Biochemist: Which surface does this nanobody cover on its target, the DUF211 domain-containing protein from Ignicoccus?

The target sequence is: MGKIKRLLLDTLKPLKGLSIIDIAKEIVDMEGLGRVTIKVDEMDVETVTLSIIVEGDDIDFEKLKAALEERGVVIHSIDEVTAEKE

The starting nanobody is: QVQLQESGGGLVQAGSSLRLACAATGSTSSIKSTGWYRQAPGKQRGMVAIIYSNGRTYYADSVKGRFTISRDNAKNTVYLQMNSLKPEDTATYYCHASVRDSSSPSNDKIFYWGQGTQVTVSS

Folding the sequences together gives this model.
């Protein structure tokens, strides 16, 4: 059965709120994750769009989505998925 | 590698409607999002509306319920229907597109901008 190793997410969050530094630290601590990279793509008066790269051994997307949403980050699309055999 | 051409701007009275169009040419199949930003003199540029390649849309609070973004894939054109226009909607409207750069190790976004079209709403 294949396992998800990497996701590239196109996301948006409010400009105010939890910093991307704190989001990266908290998300990477989730079981099955090993690295989180957050890039700021664009910023306007109220929002920031982010490219988020998540890498891990067996990424649970629904748990990741819920954790990001809890921190104000909305996923607009999944732009890249890498899966590998066990 | 993507060119954007806006059209449809003009001078209208408050309460009127306008429809902006953004025609894309070049490597258009790689576009991830297309949208509209606006900037009034002395103000920071702000997002108005975005449509993603998967069909999701996002609107600034100030335009929700009045503006509608849509896409015609056959024409590679994105539209902004602006209804119930107010003087505070007066701005230069810029078309904006994002593309993922597959030659980048982290698949970075590249942004393209149109030259802008003026919308002026008189009271």
């Amino acid at each position: 059965m294949g396992k998800i190793k990497r996701l590239l997410l196109d996301t948006l969050k409010p400009l105010k709120g939890l910093s991307i530094i704190d989001i990266a630290k908290e998300i990477v601590d989730m079981e099955g994750l090993g690295r989180v990279t957050i890039k700021v793509d664009e910023m306007d008066v109220e929002t920031v769009t982010l490219s988020i790269i998540v890498e891990g051994d067996d990424i649970d997307f629904e748990k990741l989505k819920a954790a990001l949403e809890e921190r104000g980050v909305v996923i607009h699309s999944i732009d890249e998925v890498t899966a590998e055999k066990e | 590698q993507v060119q954007l051409q806006e059209s449809g701007g003009g001078l209208v009275q408050a309460g009127s409607s306008l429809r902006l169009a953004c025609a894309a040419t070049g490597s258009t199949s790689s576009i991830k999002s297309t949208g509209w930003y606006r900037q009034a003199p002395g103000k920071q540029r702000g997002m108005v509306a975005i449509i993603y390649s998967n069909g999701r849309t996002y609107y600034a609070d100030s335009v929700k319920g009045r503006f509608t973004i849509s896409r015609d894939n056959a024409k590679n054109t994105v539209y902004l229907q602006m209804n119930s226009l107010k003087p505070e909607d007066t701005a230069t409207y810029y078309c904006h597109a994002s593309v993922r750069d597959s030659s980048s190790p982290s698949n970075d976004k590249i942004f393209y901008w149109g030259q802008g079209t003026q919308v002026t709403v008189s009271s």

Structural biologist: It covers a face of beta strands, mixing charged and hydrophobic side chains, and an adjoining acidic loop. All structures and outcomes here are computed, not measured. Numbering runs sequentially along each chain rather than by an antibody scheme, and the parent is the best design so far.

Biochemist: What does F111I do in CDR3?

Structural biologist: Predicted binding is stronger, so this becomes the parent. Phenylalanine rests against target D41 and E42, whereas isoleucine only grazes them. Target E42 trades hydrogen bonds with binder Y37 and H96 for a salt bridge with binder R45, while binder Y52 gains contact with target D10 and a hydrogen bond to H76. The smaller side chain may let the interface resettle.

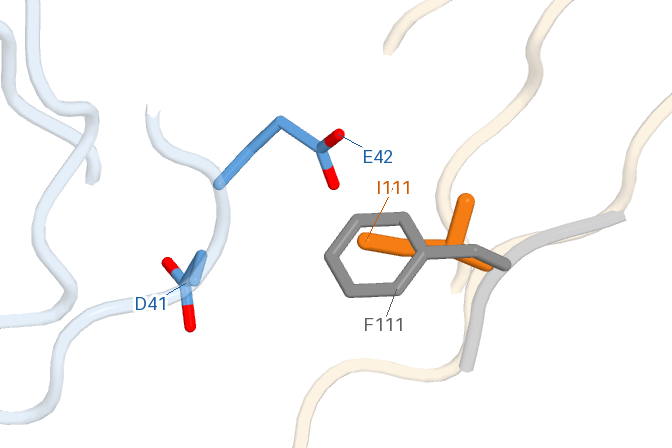
F111I beside target D41 and E42, with the old side chain gray, the new one orange and target residues blue. Dashes in these pictures mark polar contacts in a single prediction; the text follows the consensus of the predictions, so the two can differ.

Biochemist: And R100M/N107V?

Structural biologist: Predicted binding is much weaker. In the parent, R100 lies against target L8, hydrogen-bonds to S51 and forms a salt bridge with D79; binder N107 hydrogen-bonds to target E80. Hydrophobic replacements presumably forfeit those polar links, though the variant has no reliable placement.

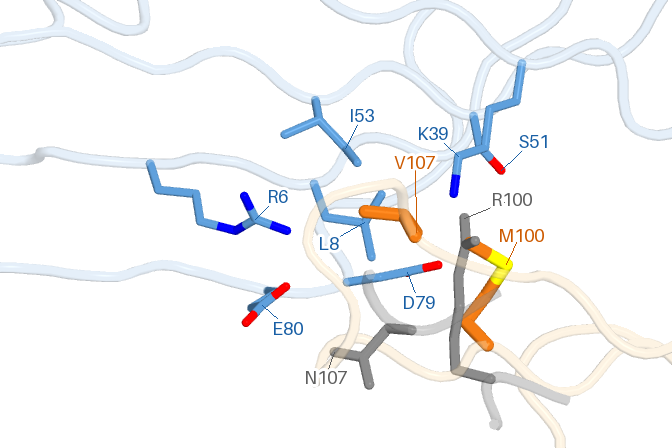
R100M/N107V overlaid on the parent's pose, near target L8, S51, D79 and E80.

Biochemist: How does K32Y/Y52H/R100F/K109R fare?

Structural biologist: It gives far weaker predicted binding and no trustworthy pose. Besides R100, it replaces binder K32, which touches target D79; binder Y52, which meets target D10, H76 and S77; and binder K109, which forms salt bridges with target D10 and D41. No single change can be blamed.

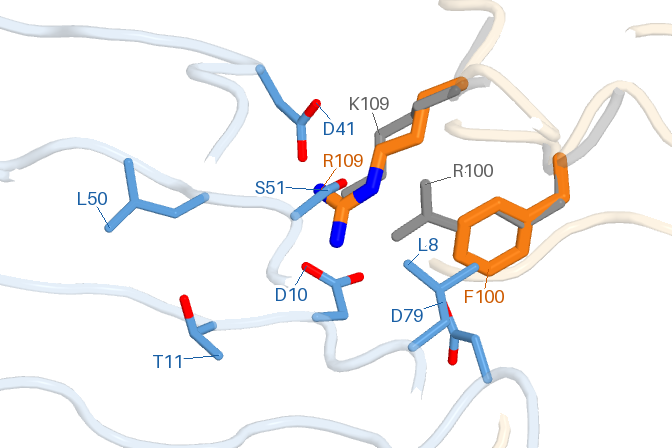
R100F/K109R overlaid on the parent's pose, near target L8, D10, D41 and D79.

Biochemist: What about K32Y/Y52H/H96K/K109Y?

Structural biologist: Again, binding is predicted to be much weaker, with the new contacts uncertain. Keeping R100 is not enough. Binder H96 only brushes target E42 in the parent, so disturbing the fuller contacts of binder K32, Y52 or K109 seems a likelier cause.

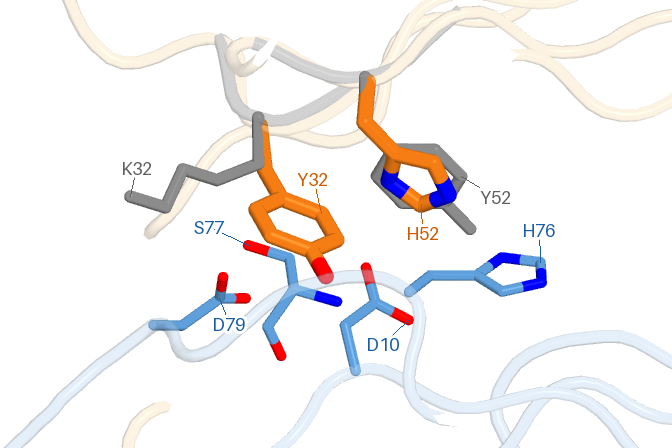
K32Y/Y52H overlaid on the parent's pose, near target D10, H76, S77 and D79.

Biochemist: And S106A/K109Y?

Structural biologist: Modelled binding weakens sharply, and no dependable arrangement emerges. Alanine lacks the hydroxyl of binder S106, which hydrogen-bonds to target K39. Tyrosine cannot supply the positive charge that suits target D10 and D41.

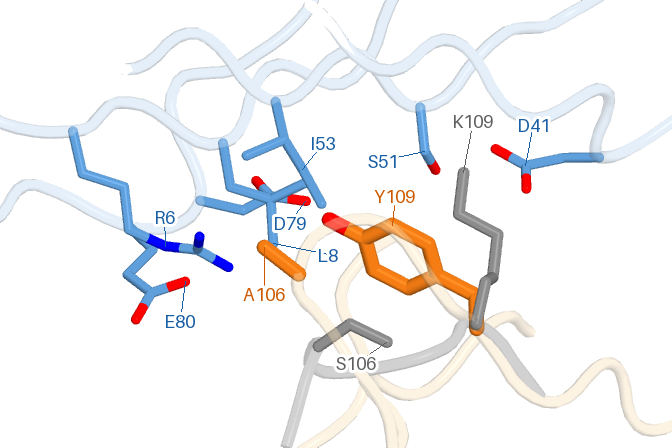
S106A/K109Y overlaid on the parent's pose, near target R6, L8, D41 and I53.

Biochemist: What happens with R56Y/K109H?

Structural biologist: Far weaker binding is predicted, without a reliable pose. Binder R56 hydrogen-bonds to the backbone of target I75 in the parent. That bond may be lost, and a short, mostly neutral histidine probably cannot replace the lysine's salt bridges.

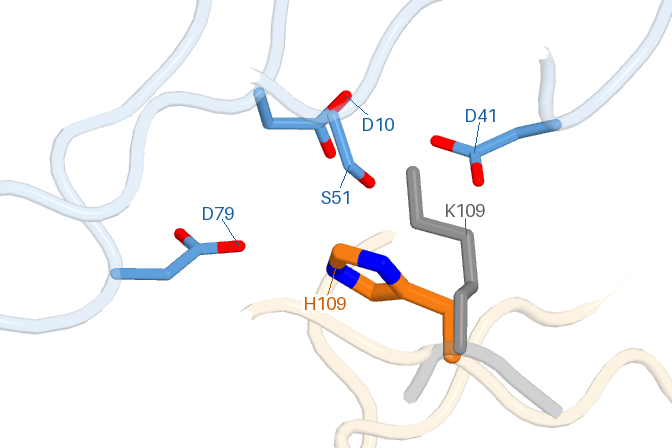
K109H overlaid on the parent's pose, near target D10 and D41.

Biochemist: What does N54Q do in CDR2?

Structural biologist: Predicted binding is about the same, and the parent stays. Asparagine only skims target H76 and S77, and the longer glutamine finds no lasting contact, so little is gained or lost.

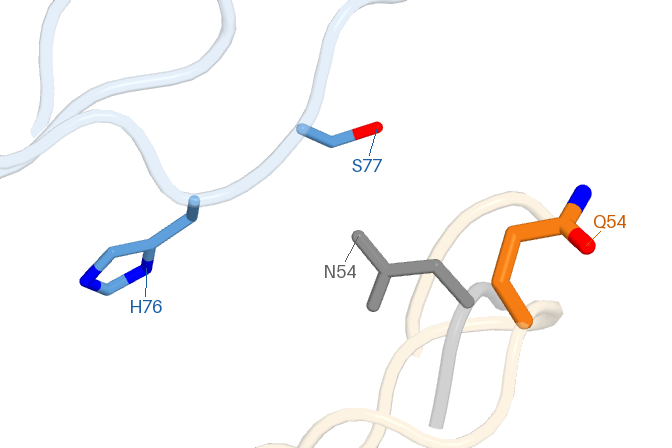
N54Q beside target H76 and S77.

Biochemist: How about R56S/S106N?

Structural biologist: Predicted binding is much stronger, and both changes carry forward. Binder position 56 swaps its hydrogen bond to the target I75 backbone for one to H76. Binder position 106 leaves target K39 to hydrogen-bond with R6 and lean on I53. Elsewhere, binder Y37, M47 and Y58 gain packing against target D44, L12 and T47 respectively, though binder Y52 loses its hydrogen bond to target H76. The compact serine may permit a better fit, but this pair doesn't separate the two effects.

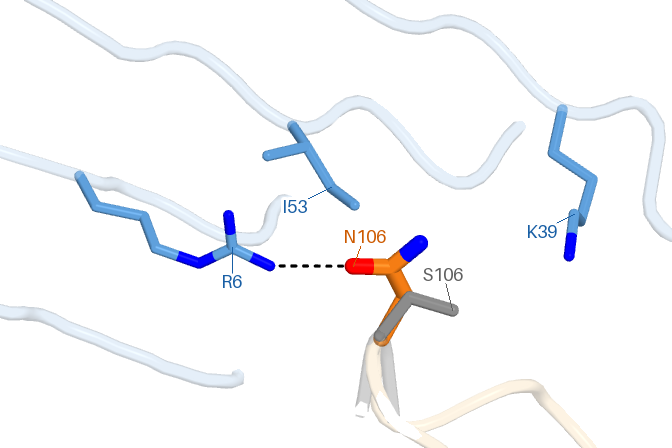
S106N among target R6, K39 and I53.

Biochemist: And I50L/S56I/K109R/I111R?

Structural biologist: That makes predicted binding far weaker, with no credible placement. Binder I50 has no steady contact to lose, but S56I removes a hydroxyl beside target H76. The arginines replace residues touching target D10, D41 and E42. Their charge suits those acids, so their shape may be at fault, or the other changes may be.

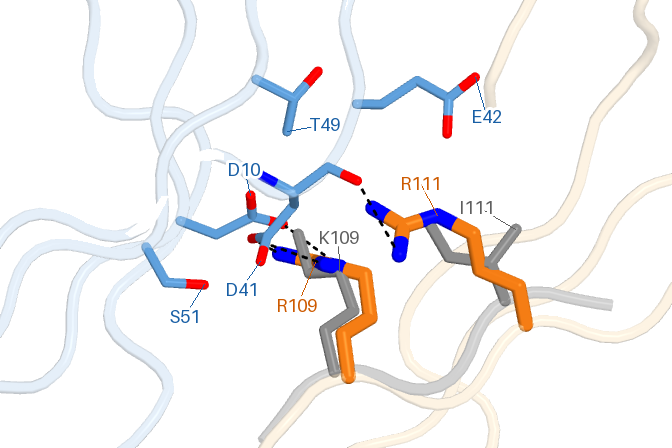
K109R/I111R overlaid on the parent's pose, near target D10, D41 and E42.

Biochemist: What comes of S30G/S98T?

Structural biologist: Predicted binding is essentially unchanged, so the pair is not kept. Neither position, one in CDR1 and one in CDR3, steadily touches the target before or after.

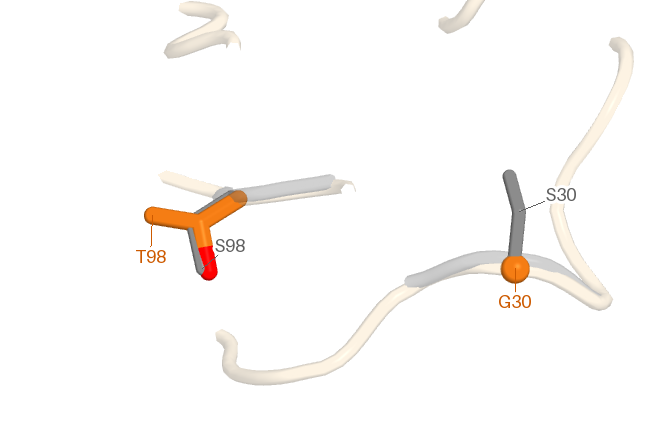
S30G/S98T, with no target residue close enough to draw.

Biochemist: And N54Q/S98T/V99T/S102T?

Structural biologist: Stronger predicted binding makes this the new parent. Binder N54 hydrogen-bonds to the backbone of target H76; glutamine instead lies against target S77 and hydrogen-bonds to it and to the I78 backbone. Binder Y37 also regains its bond to target E42. The threonines make no steady contacts. Since N54Q alone is neutral in the earlier parent, its extra reach may help only in these surroundings, or the threonines may act indirectly.

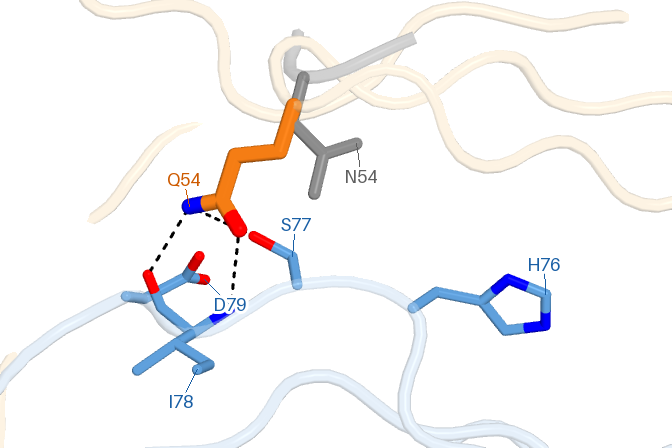
N54Q beside target H76, S77, I78 and D79.

Biochemist: What does the reversal N106S do?

Structural biologist: Predicted binding holds about level, and the parent keeps asparagine. Serine loses the hydrogen bond to target R6 and only grazes R6, L8 and I53. The asparagine's contacts therefore look dispensable, which hints that R56S matters more in the earlier pair.

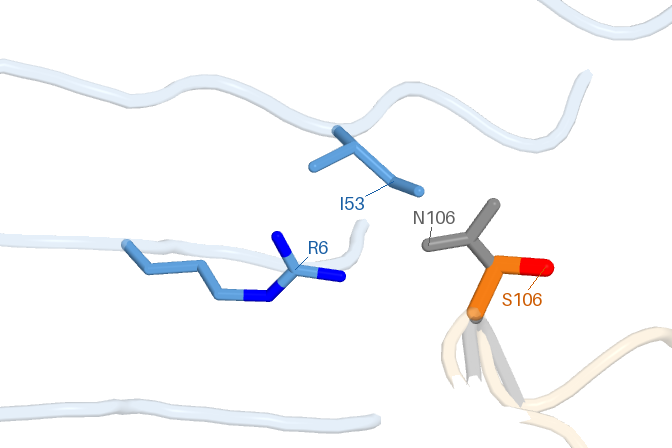
N106S beside target R6 and I53.

Biochemist: How does S56P/R100N fare?

Structural biologist: Binding is much weaker in the prediction. Proline loses the serine's hold on target H76. Asparagine still touches target D79, but without the salt bridge or the contacts with L8 and S51. Binder M47 also loses packing, and new salt bridges from binder K32 to target D10 and D79 apparently fail to compensate.

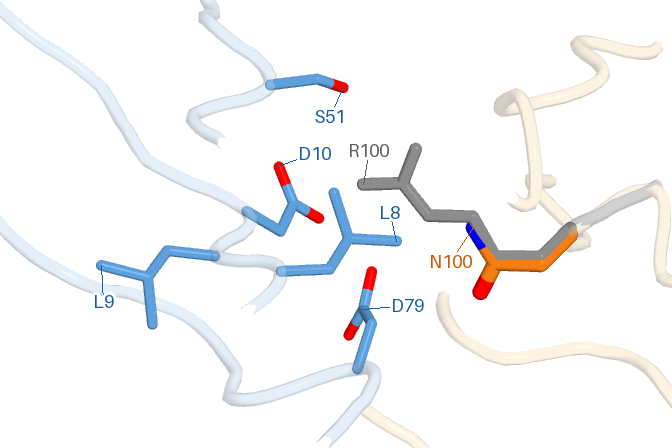
R100N near target L8, S51 and D79.

Biochemist: What about Y52K/K109H?

Structural biologist: Predicted binding is far weaker, and the pose is unresolved. The binder gives up an aromatic ring against target H76 and the lysine serving target D10 and D41. A lysine elsewhere seems no substitute.

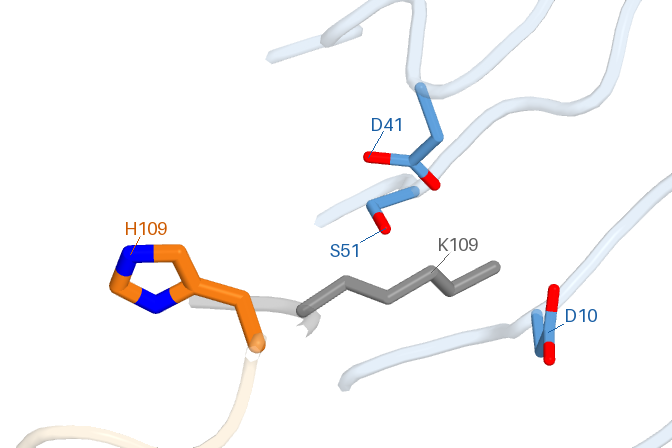
K109H overlaid on the parent's pose, near target D10, D41 and S51.

Biochemist: And Q54N/R100L/N107F/I111H?

Structural biologist: This also has much weaker predicted binding and no dependable pose. Hydrophobic residues replace the polar partners of target D79 and E80, a plausible cause. However, the partners of target S77, I78 and E42 change too.

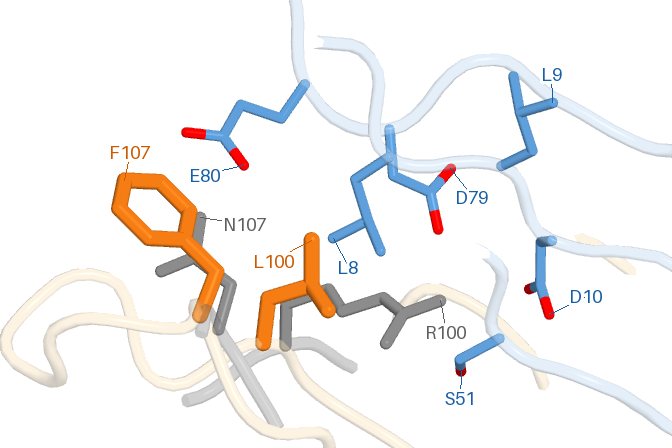
R100L/N107F near target L8, S51, D79 and E80.

Biochemist: What does Y52K/S56Y give?

Structural biologist: Much weaker predicted binding. The lysine keeps contact with target H76 and adds a salt bridge to D10 and a hydrogen bond to S77. Yet the new tyrosine hardly meets target H76, binder Y37 loses its bond to target E42, and binder M47 loses packing against target L12 and D44. The pair may shift the binder enough to outweigh the new bonds.

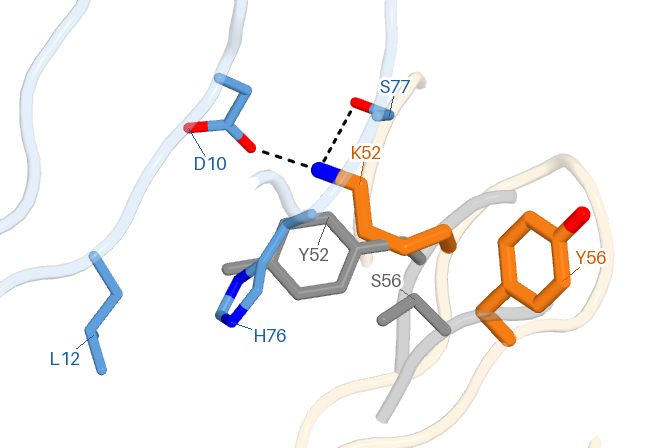
Y52K/S56Y near target D10, L12, H76 and S77.

Biochemist: Which design is best overall?

Structural biologist: The one carrying N54Q/R56S/S98T/V99T/S102T/S106N/F111I, with much stronger predicted binding than the start and a confidently modelled interface.

Its sequence is: QVQLQESGGGLVQAGSSLRLACAATGSTSSIKSTGWYRQAPGKQRGMVAIIYSQGSTYYADSVKGRFTISRDNAKNTVYLQMNSLKPEDTATYYCHATTRDTSSPNNDKIIYWGQGTQVTVSS

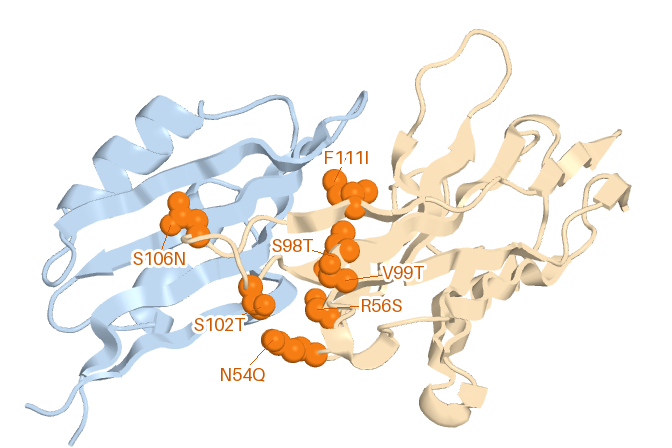
The final complex, with the target pale blue, the binder pale orange and side chains that differ from the start as orange spheres.

Biochemist: So what does this target want from a binder?

Structural biologist: The predictions favor long, positive CDR3 side chains facing its acids: binder R100 at target D79, and binder K109 at target D10 and D41. Around them, binder D108 pairs with target K39, binder N107 hydrogen-bonds to target E80, and isoleucine is preferred to phenylalanine at binder position 111.

In CDR2, they favor aromatic Y52 and small, polar S56 against target H76, with binder Q54 reaching target S77 and I78. The framework contributes too, through M47 against target L12, D44, T47 and T49, and binder Y37 bonding to target E42.

They argue against replacing binder Y52, R100 or K109, or putting bulk or proline at position 56, although that evidence all comes from combined changes.